# Mutating a minibinder against a Novosphingobium DUF3828 protein

The target was a DUF3828 domain-containing protein from Novosphingobium.

Target sequence: MKGLLPLGLLLATTPAFAADREIEQAVDAVYAPYFADIDDLEATPPAWEQPVYSRGLTDLIARWRETVPVDEVDALSDSDWLCQCQDWDASTFSTEVVDSRIKADTATARVLITIFPGAQRTARFAFVREDGVWKVDDLVTPEMPEGLRRAVTAAIDGDAN

Starting binder sequence: MKEEYKKLRKKFDKFKNDPMRGIPEGGPLPGIMEKVDELLDEFEKAETVEDLEKVYKKAQDIKEPLLKSGPGPKLAKFLKEFLDTIKKIIEEA

Predicted structure:
Amino acid sequence: MKGLLPLGLLLATTPAFAADREIEQAVDAVYAPYFADIDDLEATPPAWEQPVYSRGLTDLIARWRETVPVDEVDALSDSDWLCQCQDWDASTFSTEVVDSRIKADTATARVLITIFPGAQRTARFAFVREDGVWKVDDLVTPEMPEGLRRAVTAAIDGDAN
Amino acid sequence: MKEEYKKLRKKFDKFKNDPMRGIPEGGPLPGIMEKVDELLDEFEKAETVEDLEKVYKKAQDIKEPLLKSGPGPKLAKFLKEFLDTIKKIIEEA
């Protein structure tokens, strides 16, 4: 028994690293289109068309899109909420997960987004795991301090005008 | 038309020159914004309904791809206002 590592030390050595890696991969998946070739407008869909949202958030976004006339941009869609930008430089685009926490099938992360040199944005993600995949369930930014779900709901109800 | 042009030009120049806008040189928007700049000059010079209809068609052709892509939602919003302004002028002519 004295020649064995303490059981408490063995239990303390792994959980935080594994959690961070899964969430880093989830954030990379969300932003994958932003690393792609930006010379082709059609290669990068709008933030609200990206297949990265939970079932519930996907349904909310779809309901909101039904309220926006096809040829218009409303207050909620007048910037890309994932990059918090009008445009970016794919060759210098980067993300950094500053901290994260996993609890069962939910997670949170604070993310720094560099859209081009000298231009950083911050976002707080809420994730849920659906069918083994981490999906965006909510997003907090300076422009959406109560979260994307609240902002989308307000836009559906006409309160975001 | 001079007052409508001045209003639209002021809004576009404010967007184009906004330091918080953050449009990198290497992205798609600088070239598109140059086309919109030229189109505003064409709008200023327009003398006939036919001239305005040509400007309208060009502005619509710029806006449509922007609506289907990630870059430039504020530019698409400006182009909607531009199109609505031109349409109103044509209808009142």

None of these binders was made or assayed; all structures and outcomes are computed predictions.

## G22Q/K63Y

The variant G22Q/K63Y ranked lower than the starting design. In a binder loop, G22 had only grazed the target's D87 and F116, while K63 in helix 3 had hydrogen-bonded to the backbone of target D71. The variant could not be placed reliably on the target, so the roles of the new side chains were unclear.

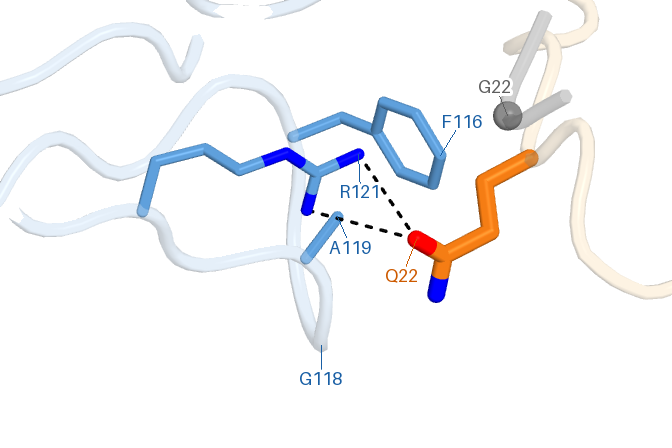
G22Q near target F116, G118, A119 and R121, with the old side chain in gray, the new one in orange and target residues in blue. Throughout, dashed lines are the polar contacts of just the one model drawn; the text counts only contacts that most of the models share.

## G26A/P71H

With two loop mutations, G26A/P71H, the binder scored far above the starting design. G26 had lacked a steady partner, whereas A26 rested against the target's D89. H71 kept the proline's contacts with target L41 and W88 and added a hydrogen bond to D87. The binder's K80 also gained packing with target D71.

Histidine offers both a flat ring and a hydrogen-bond donor, which probably suited a site where nonpolar side chains adjoin a carboxylate. The gain belonged to the pair, however, and both mutations were carried forward.

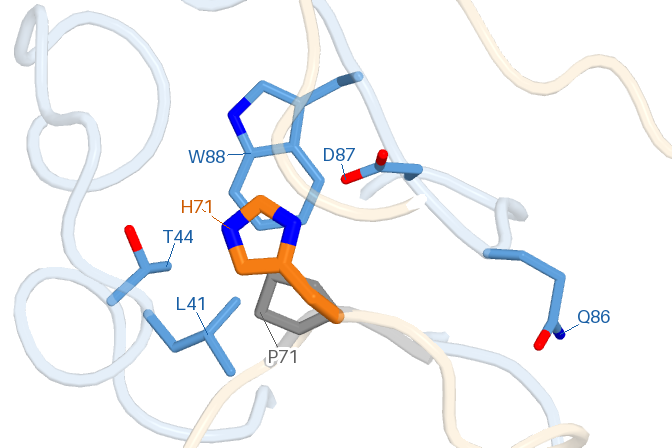
P71H among target L41, T44, Q86, D87 and W88.

## P24Y/P65Y/K74H

P24Y/P65Y/K74H was predicted to bind far worse than the best design so far. The binder's loop residue P24 had nestled against target D87, W88, D89 and F116, and P65 in helix 3 had brushed target L41. K74 in helix 4 had contacted target Q86 and formed a salt bridge with D78. No dependable complex emerged, perhaps because two rigid prolines and a positive charge were removed at once.

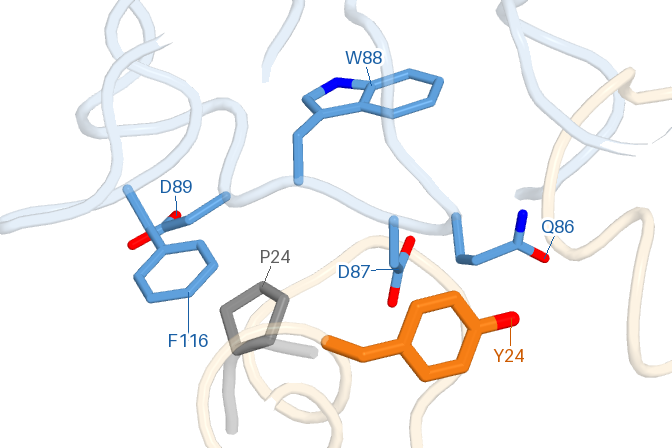
P24Y, with the variant laid onto the earlier design's pose, beside target Q86, D87, W88, D89 and F116.

## L29R/P73N

The pair L29R/P73N ranked much lower than the best design so far. L29 in binder helix 2 had touched target D87 and hydrogen-bonded to it through its backbone, while P73 in helix 4 had fitted against target D78, S79 and Q86. The variant's binding mode was uncertain. Proline suits the beginning of a helix, so its loss may have loosened this part of the binder.

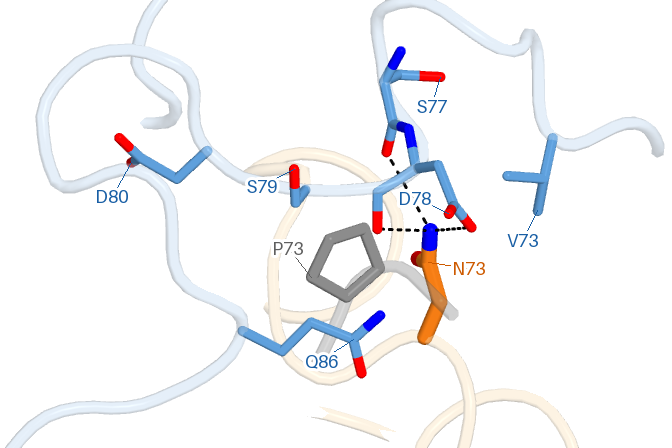
P73N with target V73, S77, D78, S79, D80 and Q86.

## H71F/P73S

Introducing H71F/P73S gave a variant that scored below the best design so far. F71 lay against target I38, L41, D87 and W88, but its ring could not donate histidine's hydrogen bond to D87. S73 formed hydrogen bonds with the backbone of target S77 and with Q86, yet lost the contact with S79. The new interactions apparently did not make up for what histidine and proline had provided.

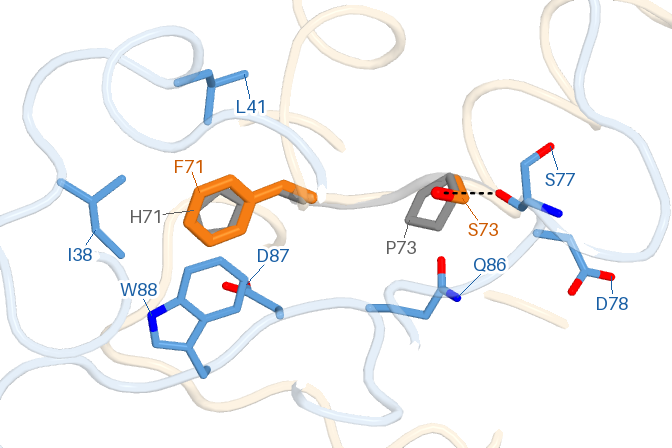
H71F/P73S with target I38, L41, S77, D78, Q86, D87 and W88.

## H71F/K74Q

H71F/K74Q scored far below the best design so far. The binder settled into a different position: F71 met target D89 and F116 in place of L41 and W88, and Q74 met target D87 and W88 in place of D78 and Q86. Removing both the histidine's hydrogen bond and the lysine's salt bridge may have left too little to hold the original orientation.

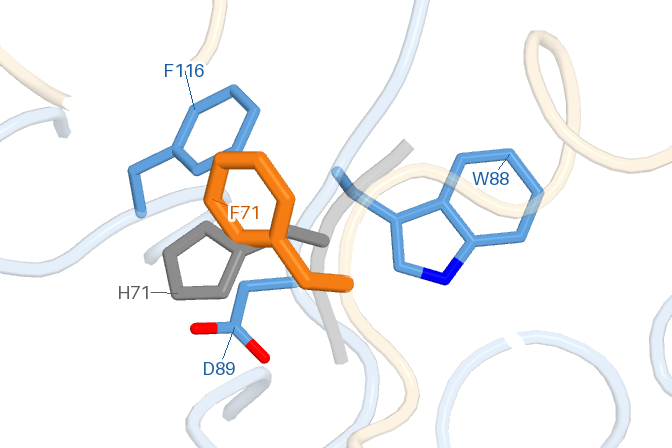
H71F near target W88, D89 and F116, with the old binder laid onto the new pose.

## I32Y/L67V

Predicted binding was far worse for I32Y/L67V than for the best design so far. Y32 in helix 2 still touched target L41, and V67 in helix 3 still touched target D71, so the local contacts did not explain the drop.

Elsewhere, binder A26 left target D89, and the backbone hydrogen bonds from binder L29 and G70 to target D87 and T44 disappeared. Binder I23 and K80 gained interactions with target Q86 and E72, respectively. The altered side-chain sizes may have shifted the wider interface.

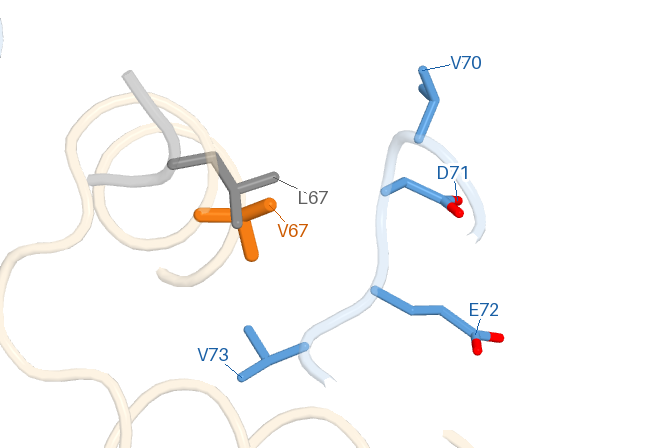
L67V beside target V70, D71, E72 and V73.

## P73F/K77T/K80R

Three mutations in helix 4, P73F/K77T/K80R, left the binder ranked far lower than the best design so far. K77 had leaned on target V73 and formed a salt bridge with D78, and K80 had paired with target D71. The new contacts could not be trusted. Arginine preserved one charge, but threonine removed the other, and phenylalanine may have been too bulky for the proline's place beside target D78, S79 and Q86.

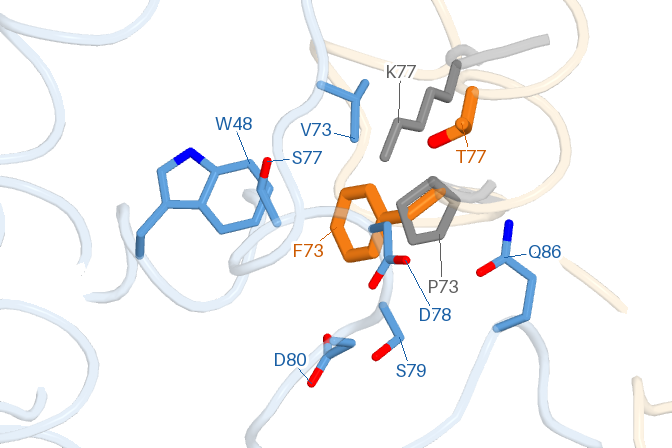
P73F/K77T with target W48, V73, S77, D78, S79, D80 and Q86.

## I23L/A26E/A76G

The variant I23L/A26E/A76G scored far below the best design so far. Binder I23 had only skimmed target D87 and F116, as binder A76 had target V73, while A26 had sat against target D89. No convincing arrangement was found. Glutamate could have been repelled by that aspartate, and glycine could have destabilized helix 4.

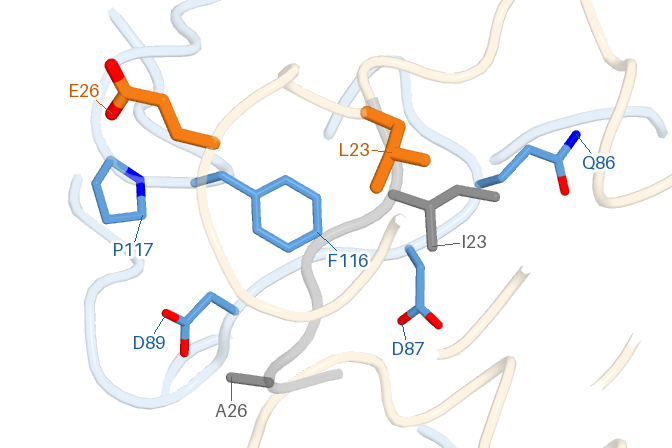
I23L/A26E near target Q86, D87, D89, F116 and P117.

## G70K/K74H

G70K/K74H was predicted to bind much worse than the best design so far. The binder's G70 had shared a backbone hydrogen bond with target T44, and K74 had paired with target D78. The variant had no well-defined position. Lysine may have restricted a loop shape that glycine allowed, while histidine, mostly uncharged at neutral pH, would be a poorer partner for the aspartate.

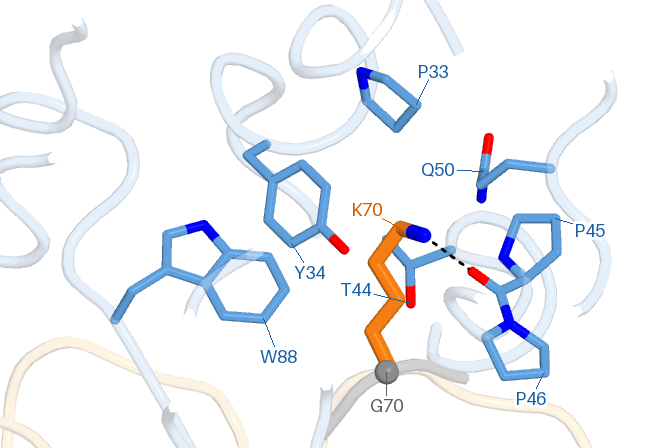
G70K among target P33, Y34, T44, P45, P46, Q50 and W88.

## G22Q/K77E

Against the best design so far, G22Q/K77E ranked far lower. Binder G22 had made only glancing contacts, but K77 had held a salt bridge to target D78. Although the complex was too uncertain to interpret, a negative charge facing this acidic loop was a plausible source of repulsion.

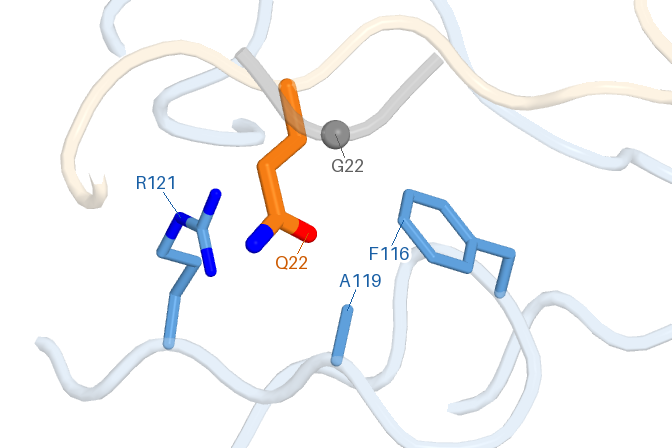
G22Q beside target F116, A119 and R121.

## K74Y/K77N

The double mutation K74Y/K77N scored below the best design so far. Y74 retained a backbone hydrogen bond to target Q86 but lost the lysine's packing and its salt bridge to D78. N77 stayed against target V73 and exchanged its salt bridge to D78 for a hydrogen bond. Binder K80 also lost its salt bridge to target D71, although binder S69 gained a hydrogen bond to the backbone of target L41. Neutral groups seemed an incomplete substitute for charge pairing.

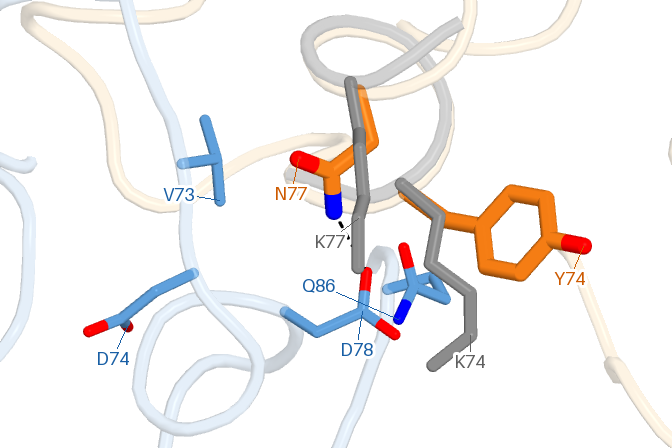
K74Y/K77N with target V73, D74, D78 and Q86.

## R21N/P28V

R21N/P28V ranked higher than the best design so far. The binder's loop residue R21 had made no lasting contact, whereas N21 lay against target Q86. In helix 2, V28 preserved the proline's contact with target L41 and replaced packing against D87 with a backbone hydrogen bond to it.

Unlike proline, valine has a backbone NH to donate, which may explain the new bond. Neither mutation was tried alone, and both were kept.

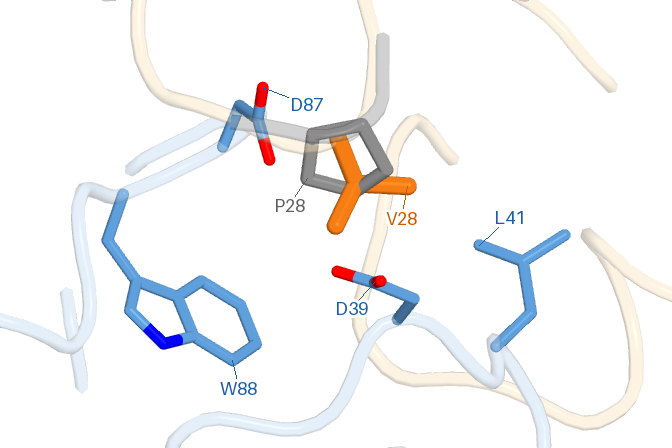
P28V near target D39, L41, D87 and W88.

## L66T/P73S

With L66T/P73S, the binder was predicted to bind far worse than the best design so far. L66 in helix 3 had made a hydrophobic contact with target L41, and P73 had adjoined target D78, S79 and Q86. The variant could not be positioned with confidence. Two small polar side chains probably reproduced that packing poorly.

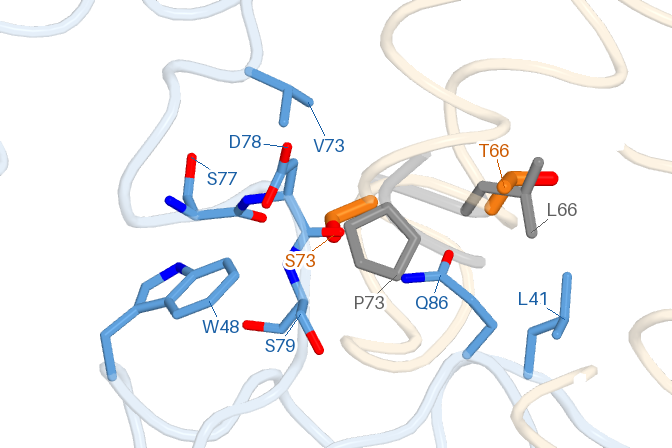
L66T/P73S, with the variant laid onto the earlier design's pose, near target L41, D78, S79 and Q86.

## G22Q/M33I/K63Y

The variant G22Q/M33I/K63Y scored above the best design so far. Where glycine had hardly reached the target, Q22 lay against target F116 and hydrogen-bonded to R121. Y63 maintained the hydrogen bond to the backbone of target D71 and added packing against D71 and V73. Position 33 in binder helix 2 had no steady target contact before or after. Binder P65 and L67 gained contacts with target E42 and V73, respectively, while binder I32 lost its packing with target L41 and binder G70 its bond to target T44.

All three mutations were carried forward. G22Q/K63Y had ranked lower in the starting design, so its value apparently depended on M33I, on the mutations accepted in between, or on both.

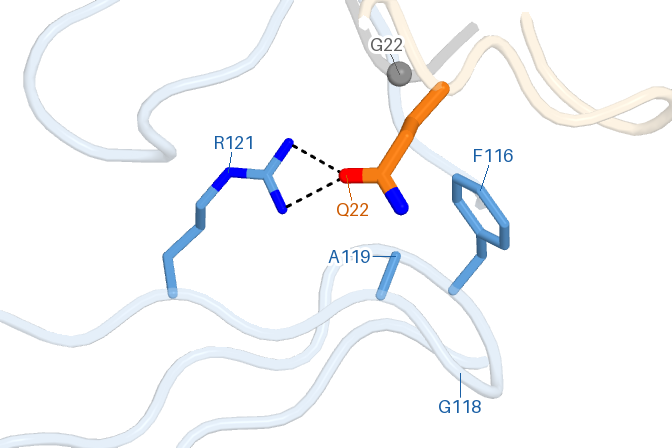
G22Q with target F116, G118, A119 and R121.

## L67Y/G70V/K77N

L67Y/G70V/K77N ranked much lower than the best design so far. Y67 gave up leucine's contacts with target D71 and V73, and N77 formed a hydrogen bond to target D78 in place of a salt bridge. The binder's V70 reached target Y34, T44, D80 and W88, where glycine had made only faint contacts. However, binder Y63 lost its packing and K80 its salt bridge with target D71, and binder P65 left target E42. These losses seemed to outweigh the valine's gains.

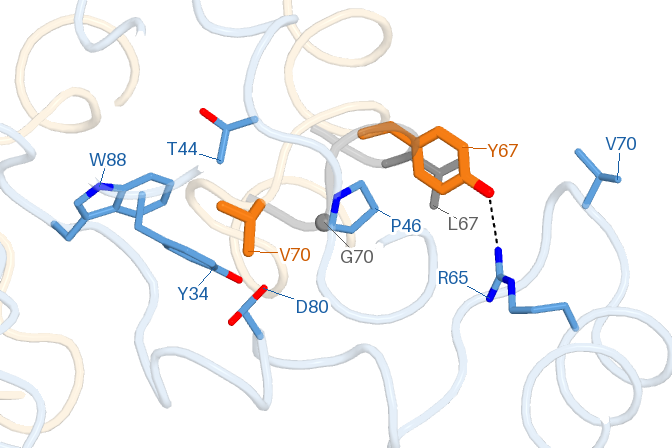
Binder L67Y/G70V with target Y34, T44, P46, R65, V70, D80 and W88.

## Q22G/V28T/H71D

Predicted binding for Q22G/V28T/H71D was far worse than for the best design so far. Glycine removed the side chain that had reached target F116 and R121, and threonine added a hydroxyl where V28 had by then come to touch target I38. No reliable complex was obtained, but D71 in the binder may have been repelled by target D87, the histidine's former hydrogen-bond partner.

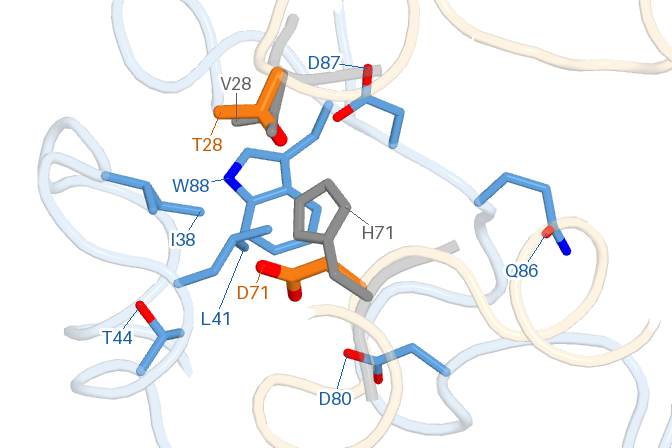
V28T/H71D, with the variant laid onto the earlier design's pose, near target I38, L41, D87 and W88.

## F15L/L66A

The pair F15L/L66A scored far below the best design so far. F15 in binder helix 1 had only brushed target Q86, while L66 had rested on target L41. The variant's placement was unresolved. Alanine was probably too short to preserve the hydrophobic contact, and F15L may have disturbed the binder's own packing.

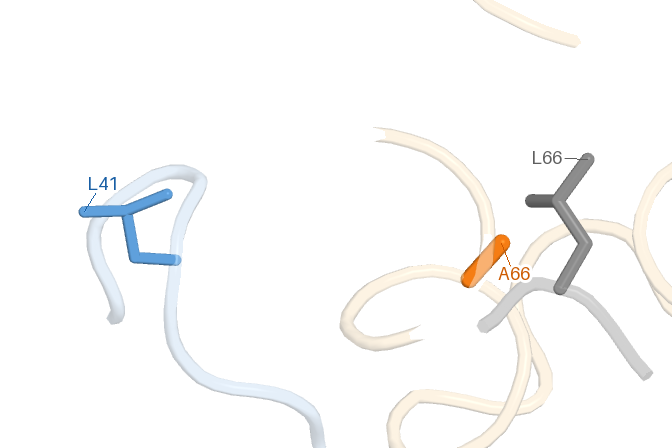
L66A beside target L41.

## R21N/G22Q/G26A/P28V/M33I/K63Y/P71H together

The best design overall combined G26A/P71H, R21N/P28V and G22Q/M33I/K63Y. It ranked far higher than the starting design, and its interface was predicted with confidence.

Final binder sequence: MKEEYKKLRKKFDKFKNDPMNQIPEAGVLPGIIEKVDELLDEFEKAETVEDLEKVYKKAQDIYEPLLKSGHGPKLAKFLKEFLDTIKKIIEEA

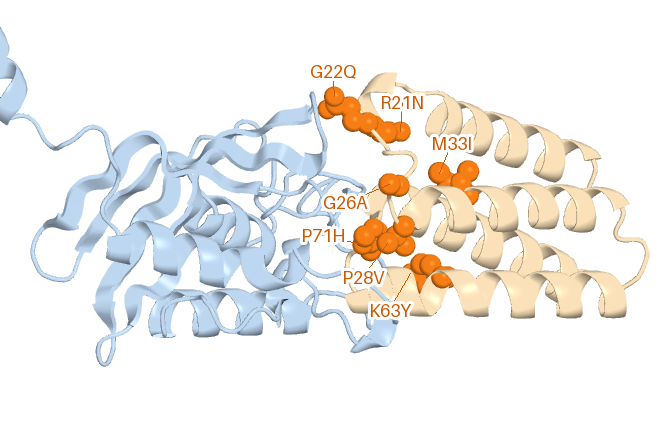
The whole final complex, with the target in pale blue, the binder in pale orange and side chains that differ from the start as orange spheres.

The predictions favored a binder that met this target's acidic loops with positive charges and hydrogen-bond donors. Lysines at binder positions 74, 77 and 80 faced target D78 and D71. Target D87 took hydrogen bonds from the binder's H71 and the backbone of V28 and L29, while target Q86 bonded to the backbone of binder G72 and K74.

Around these bonds, the favored side chains supplied close packing: compact P24 and A26 near target D89, P73 beside target S79, the H71 ring against target L41 and W88, L66 against target L41, and L67 against target V73. Q22 and Y63 each combined packing with a hydrogen bond, but were favored only alongside M33I and the earlier accepted mutations.

Because mutations always came in groups, the warnings for single positions are inferences. The predictions argued against neutralizing or reversing the charges at binder positions 74 and 77, placing acids at 26 or 71, exchanging H71 for a ring that cannot donate a hydrogen bond, shortening L66, and replacing P24, L67, G70 or P73.